# Binding a Helical Face and a Strand Edge on an HTH-like Domain

How do you cover a greasy patch that is ringed with charges? That was the problem posed by this site on an HTH-like domain-containing protein from Alphaproteobacteria. Leucine, methionine and tyrosine lay among glutamates, lysines and arginines, beside a strand whose backbone offered hydrogen bonds. Any polar group that a binder cut off from water would need a new partner.

Target sequence: MAFEALVLGLRELHSEAPKGEKVTAIHLFGIRYSAELSTFTMSDLSKIAENAGLSPKYGTEIRKMVRLSRYVEEKIK

Starting minibinder, 81 residues: SIIEVTKSQYNKAIRVVARTLAKALGFDDDDDFDYEFDDDDFVLSFGEELLRRLGSKVVLGREDGRYYIEFVPLDDEDDDD

This is the structural model for those sequences.
Amino acid sequence: MAFEALVLGLRELHSEAPKGEKVTAIHLFGIRYSAELSTFTMSDLSKIAENAGLSPKYGTEIRKMVRLSRYVEEKIK
Amino acid sequence: SIIEVTKSQYNKAIRVVARTLAKALGFDDDDDFDYEFDDDDFVLSFGEELLRRLGSKVVLGREDGRYYIEFVPLDDEDDDD
């Protein structure tokens, strides 16, 4: 999955999230796309957040969720 | 074990995982990023359950507009007490 597609995915999750739950959308992004995000550097993760219109500091939250990915998963049916 | 939760509780659980589970596993060295909720009964009780079940996988499930959280043993739990 390309960098730009991940940016769009984050933007969609964040824009759809209710006010007061915007940080939750960032965490869900990291869980949902953890495999794709695992190949990116910390700098790339900050850039993904920034290109989605968010503070680049959210890159650390994304990386934290990628690191949790063997202990957390999303199952949608 | 699986529990059904509200959509609001589901979203709160994601945030609790991000802070509490990460900290317990040593993945979070930064304390200045916090959740935006007040600590309510669900947040506190789910955090305690996460710590009680440390070493289990947390499954965030959605099906037909229903939300649930499942704790699944990791593959190697049979070798531990």

A script chose the swaps and applied each set to the incumbent, the best design so far. Swaps were carried forward only when the new design ranked better than the incumbent. All structures and outcomes here were computed, and none was confirmed by experiment.

## The first helix and the contacts around it

The first design swapped Y to R at position 10, in the binder's first helix, and K to N at position 57, in its second strand. The tyrosine had only grazed the target's E74, while the lysine had rested against target Y71 and formed a salt bridge with E73. This design ranked far worse, and no reliable binding pose emerged. Losing the salt bridge may have hurt, or the tyrosine may have supported the binder's own fold.

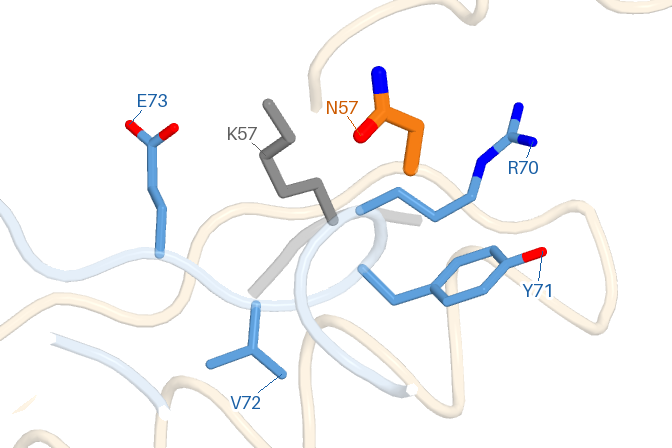
K to N at position 57, laid onto the earlier design's pose, with the old side chain in gray, the new one in orange and target R70, Y71, V72 and E73 in blue. Throughout, dashed lines are the polar contacts of just the one model drawn; the text goes by what most predictions agree on, which may be fewer bonds.

Within the first helix, the next design made I to L at position 14, which had touched target T24 and H27, and L to A at position 21, which had leaned on target L68. It was a poorer predicted binder. The new leucine kept its neighbors and added target L28, but the alanine hardly reached L68, and binder V59 lost touch with target E73. Uncovering the hydrophobic L68 seemed the likelier cost.

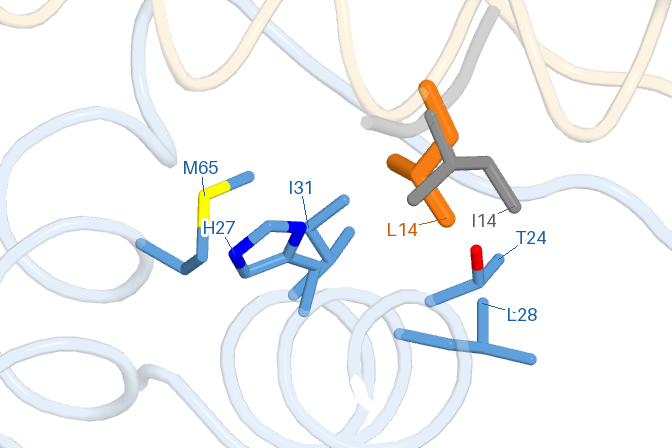
I to L at position 14, among target T24, H27, L28, I31 and M65.

Two loop swaps followed: F to L at position 33, which had lain against the target's K57, Y58 and E61, and L to F at position 74, which had met target Y71. The ranking hardly moved. Binder L33 retained only E61, F74 stayed on Y71, and binder V58 picked up target V72. Either the ring at 33 contributed little or gains elsewhere offset its loss.

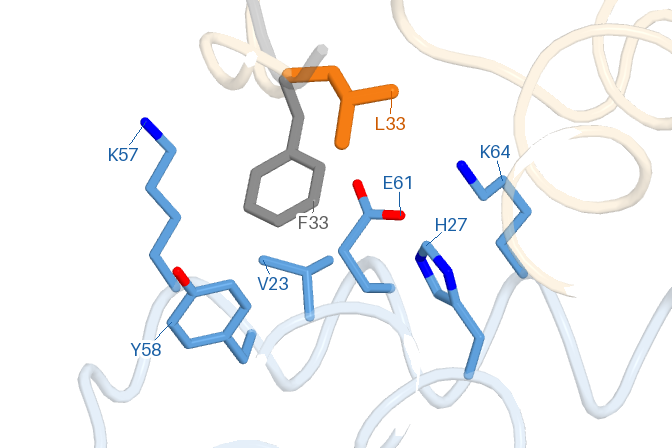
F to L at position 33, with target residues including K57, Y58 and E61.

Back in the first helix came V to K at position 17 and L to P at position 25, replacing residues that had covered target V72 and Y71, respectively. The result was a far poorer predicted binder that could not be placed confidently on the target. Either swap could have been responsible, since lysine brings charge to a nonpolar contact and proline tends to break helices.

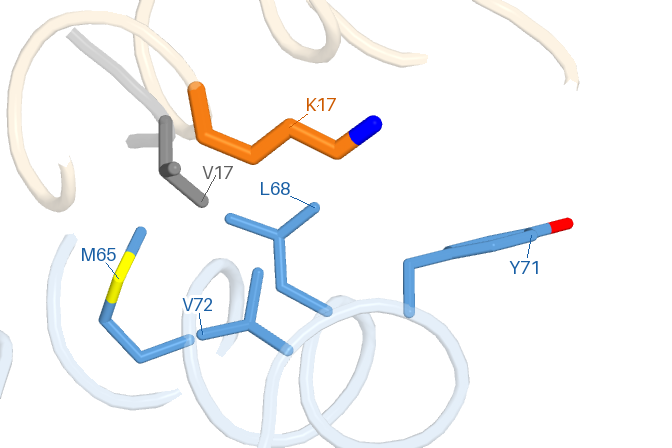
V to K at position 17, near target M65, L68, Y71 and V72.

## The rim of the site

Another design changed E to D at position 36 and D to N at position 64, both in loops, and D to S at position 76, in the third helix. Only D64 had even brushed the target, at K77. It ranked about the same. None of the replacements made a lasting contact, suggesting that these positions mattered little to the interface.

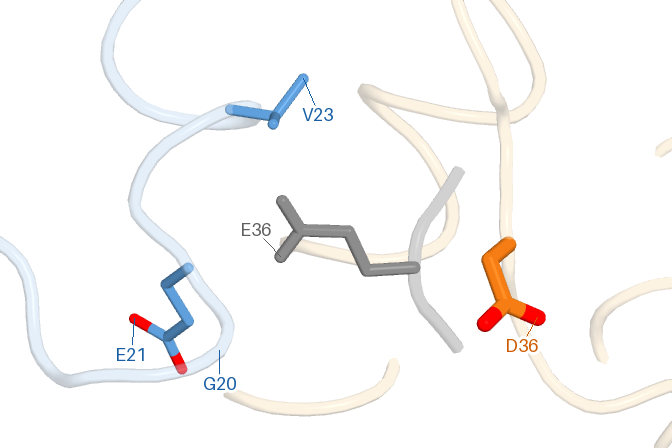
E to D at position 36, with target G20, E21 and V23.

Next, N to S at position 11 in the first helix came with D to L at position 79 and D to Q at position 81 in the tail. The asparagine had hydrogen-bonded to target E21 and touched T24, whereas neither aspartate had a stable partner. This design ranked better and became the incumbent. Serine kept the hydrogen bond and the new tail residues stayed free, so the contacts did not explain the gain.

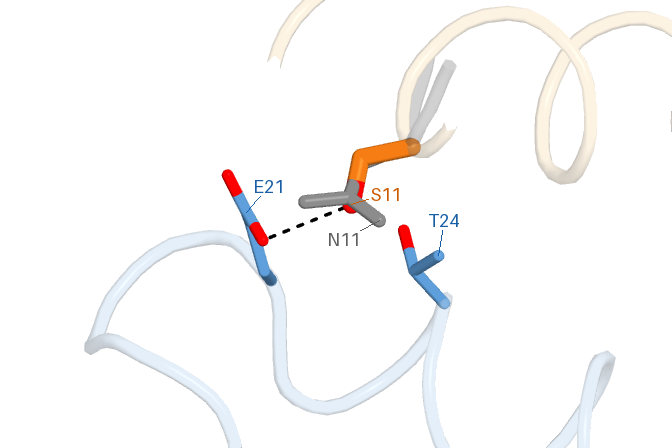
N to S at position 11, beside target E21 and T24.

The same helix then received K to R at position 7, which had made no lasting contact, and I to V at position 14, which by now sat against target T24, H27 and L28. A better predicted binder resulted, and both swaps were kept. The arginine formed a salt bridge with target E21, the valine preserved the isoleucine's contacts, and binder S11 and R15 gained hydrogen bonds to target T24. The charge pair may have anchored the helix while the smaller valine let it settle.

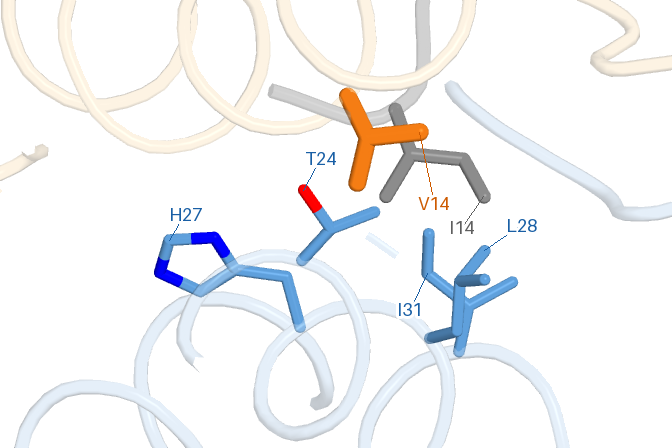
I to V at position 14, facing target T24, H27, L28 and I31.

## The strand edge and its neighbors

One design combined Y to L at position 10, A to I at position 22 and V to R at position 58. In the first helix, the tyrosine had skimmed target E74 and the alanine had nestled against target K64 and L68. In the second strand, the valine had paired its backbone with target Y71 and E73. The combination ranked far worse and yielded no dependable pose. Isoleucine may have crowded a tight spot, though the added charge or the missing tyrosine could also have been to blame.

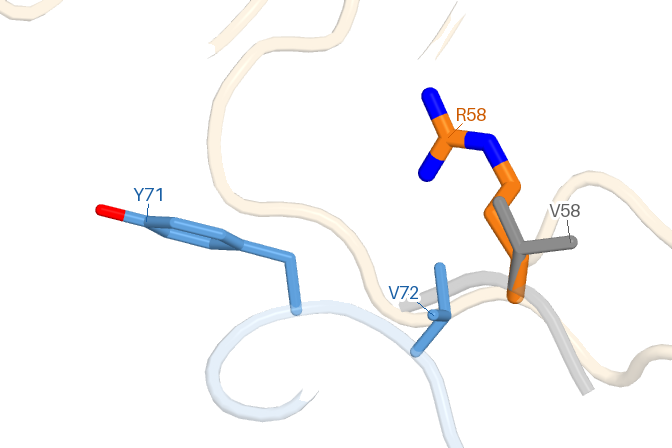
V to R at position 58, next to target Y71 and V72.

The following swaps were V to I at position 17, F to N at position 27 and D to R at position 78. The valine had touched target V72, the loop phenylalanine had spanned target R67, L68 and Y71, and the tail aspartate had grazed target R70. The design ranked worse. Isoleucine still met V72, but neither of the other new residues held a contact, and binder S11 and R15 lost their hydrogen bonds to target T24. A small polar amide was probably a poor substitute for the ring over L68.

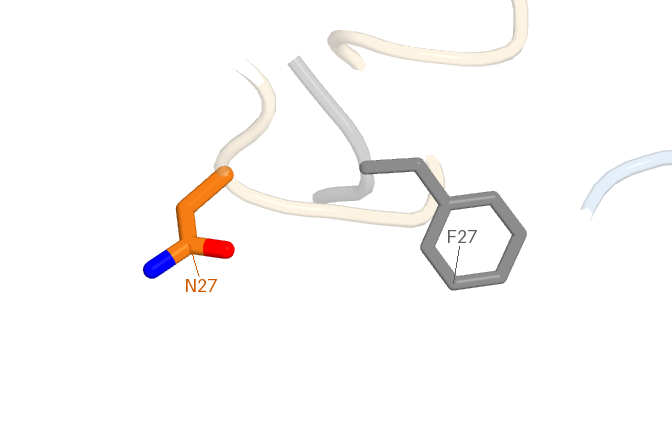
F to N at position 27, with the old binder laid onto the new pose and no target residue near enough to draw.

Then came R to E at position 62, in the second strand, with D to E at position 78 and D to N at position 80. The arginine had paired its backbone with target K75 and K77 and touched I76, close to the target's similarly charged R32. Of the aspartates, only D78 had brushed the target, at R70. The design ranked about level with the incumbent. Binder E62 lost the backbone pairing and some helix and loop contacts went too, while binder E78 and Q81 hydrogen-bonded to target R70 and binder D28 formed a salt bridge with target K64. Gains and losses may have canceled.

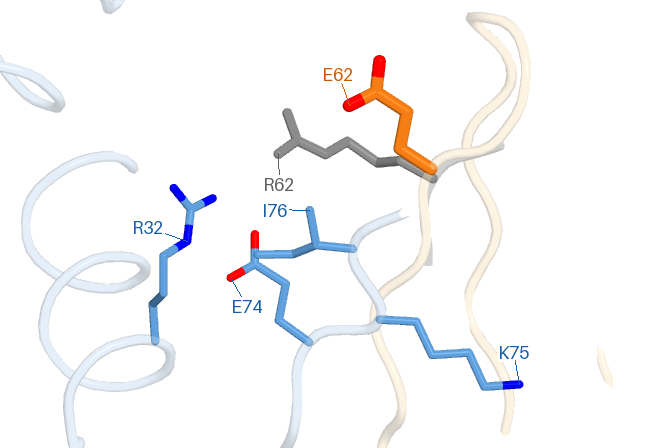
R to E at position 62, with target R32, E74, K75 and I76.

On the same strand, L to V at position 60 altered a residue that had touched target V72 and paired with the backbone of E73 and K75. With it came D to E at position 28 and L to R at position 79, which had only skirted target K64 and R70, respectively. Predicted binding was essentially unchanged. The valine shifted to target E74, the other replacements gained nothing, and binder K57 and V59 lost packing against target E73. The backbone pairing survived, which may be why a shorter side chain was tolerated.

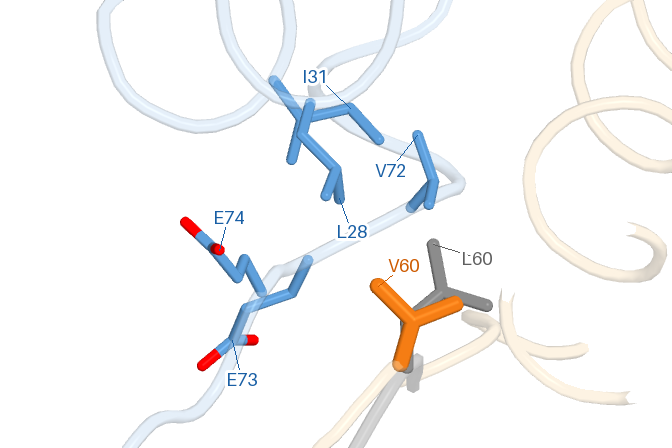
L to V at position 60, among target L28, I31, V72, E73 and E74.

In the first helix, R to K at position 7 was paired with Y to H at position 10. The arginine had held the salt bridge to target E21, and the tyrosine had lightly touched target E74. This was a poorer predicted binder. Neither replacement kept a steady contact, and packing on target T24 and I76 thinned. Arginine's longer reach plausibly mattered, but every design that replaced Y10 also ranked worse, so the cause stayed ambiguous.

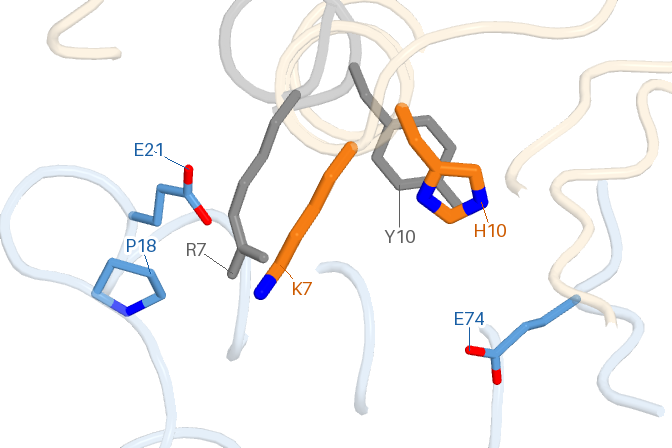
R to K at position 7 and Y to H at position 10, with target P18, E21 and E74.

A further design carried D to F at position 31 in a loop, S to A at position 45 in the second helix, and V to I at position 58. Only the valine had engaged the target, through backbone bonds to Y71 and E73. It ranked much like the incumbent. The first two positions stayed out of contact, and isoleucine kept the pairing, probably because it suits a strand much as valine does.

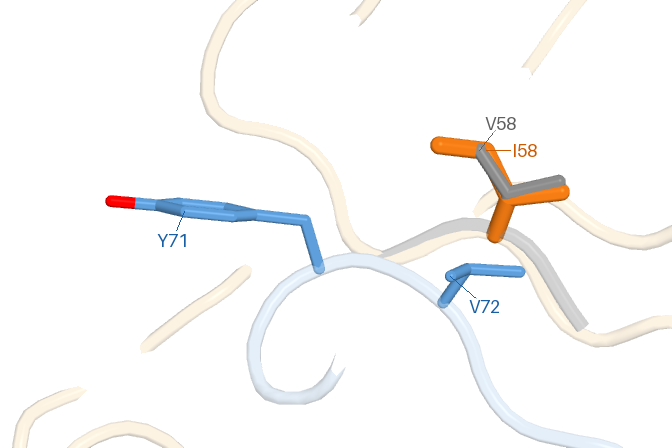
V to I at position 58, alongside target Y71 and V72.

## The loop and helix over the helical face

The next set was D to A at position 28 and D to L at position 34, both in the loop after the first helix, plus V to R at position 72 in the third strand. The aspartates had barely reached target K64 and V23, respectively, and the valine had no regular partner. The design ranked better and took over as incumbent. Binder L34 settled against target Y58 and E61, R72 formed a salt bridge with target E73, and A28 remained marginal. Binder K57 also gained hydrogen bonds to the backbone of target S69 and R70, although binder R15 and A18 lost theirs to the target. Both the nonpolar cover and the new charge pair could have helped.

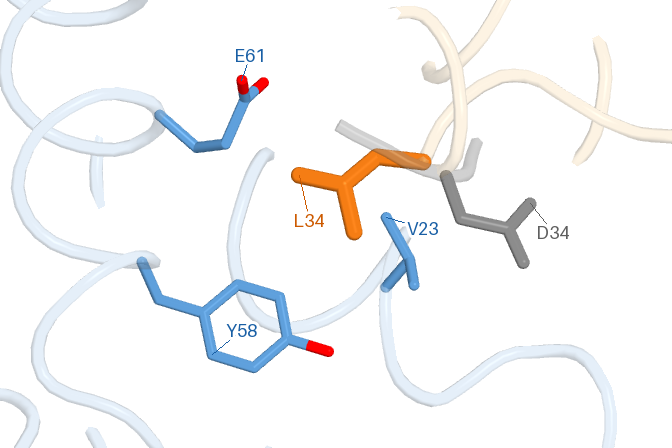
D to L at position 34, with target V23, Y58 and E61.

That incumbent then took V to T at position 14, R to F at position 15 and Y to D at position 35. The valine had contacted target T24, H27 and L28, the arginine had touched T24, and the loop tyrosine had hydrogen-bonded to target E61 and K64. The outcome was a poorer predicted binder. Threonine lost L28, the other two replacements disengaged, and binder L34 slipped off target Y58. Aspartate was probably too short to stand in for tyrosine, and threonine perhaps too polar for its spot.

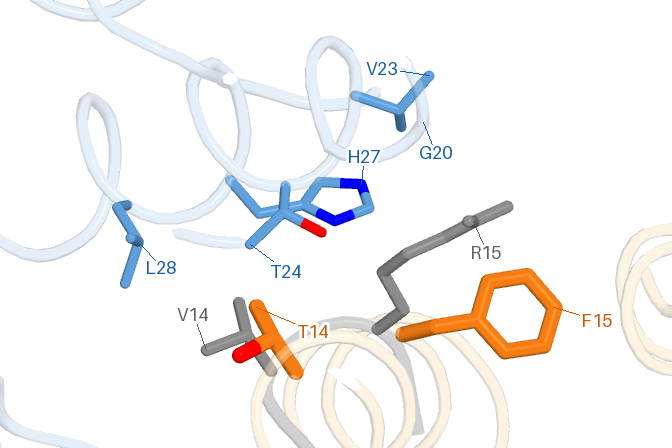
V to T at position 14 and R to F at position 15, near target G20, V23, T24, H27 and L28.

Another design made F to L at position 27, L to P at position 34 and E to A at position 77. The phenylalanine had covered target R67 and L68, the leucine had met target Y58 and E61, and the third-helix glutamate had been free. Its rank was about the same. Binder L27 kept the packing and added a backbone hydrogen bond to R67, while P34 and A77 had no steady partner and binder Y35 lost its hydrogen bonds. New contacts, including a salt bridge from binder D29 to target R67, may have compensated.

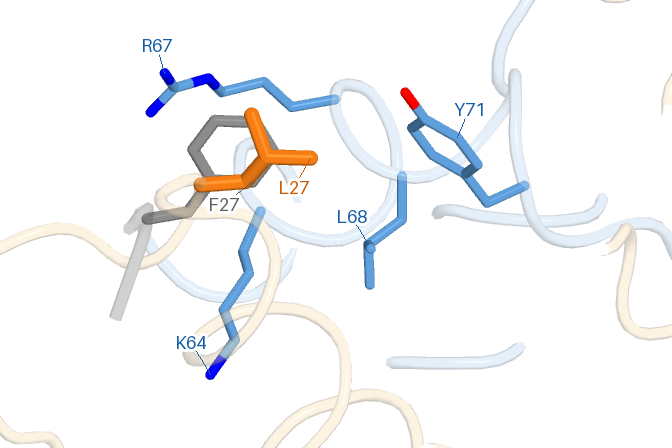
F to L at position 27, with target K64, R67, L68 and Y71.

## The whole interface

The best design overall was the one that introduced A28, L34 and R72, having inherited R7, S11, V14, L79 and Q81. It ranked far better than the start, with a confidently predicted interface.

Final sequence: SIIEVTRSQYSKAVRVVARTLAKALGFADDDDFLYEFDDDDFVLSFGEELLRRLGSKVVLGREDGRYYIEFRPLDDEDLDQ

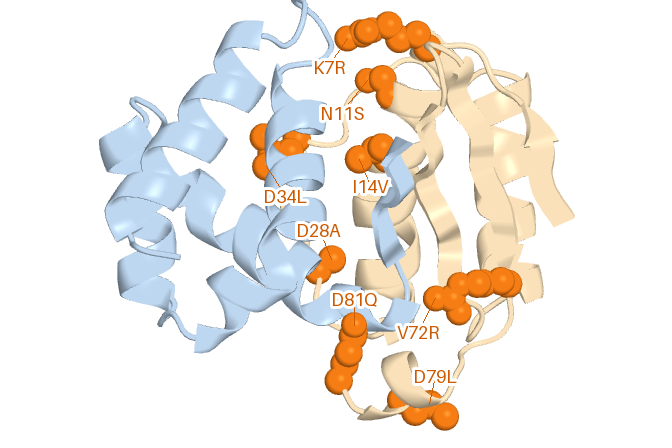
The final complex, with the target in pale blue, the binder in pale orange and the side chains that differ from the start as orange spheres.

The predictions favored a binder helix with a nonpolar face: valine at 14 and 17, alanine at 18 and 22, and leucine at 21 and 25, covering the target from H27 and L28 across to L68, Y71 and V72. Beside it, binder positions 58, 60 and 62 paired their backbone with the target's strand edge, with valine or isoleucine accepted at 58 and leucine or valine at 60. In the loop, they favored phenylalanine or leucine at 27, and the best design had leucine at 34 and a hydrogen-bonding tyrosine at 35. At the rim, arginines at binder positions 7 and 72 matched the target's E21 and E73.

Because swaps always came in groups, the warnings remained inferences. The predictions disfavored designs that put charge or proline into the helix's nonpolar face, shrank position 21, enlarged 22, made 14, 27 or 58 polar, or gave up the binder's Y10, Y35 or K57.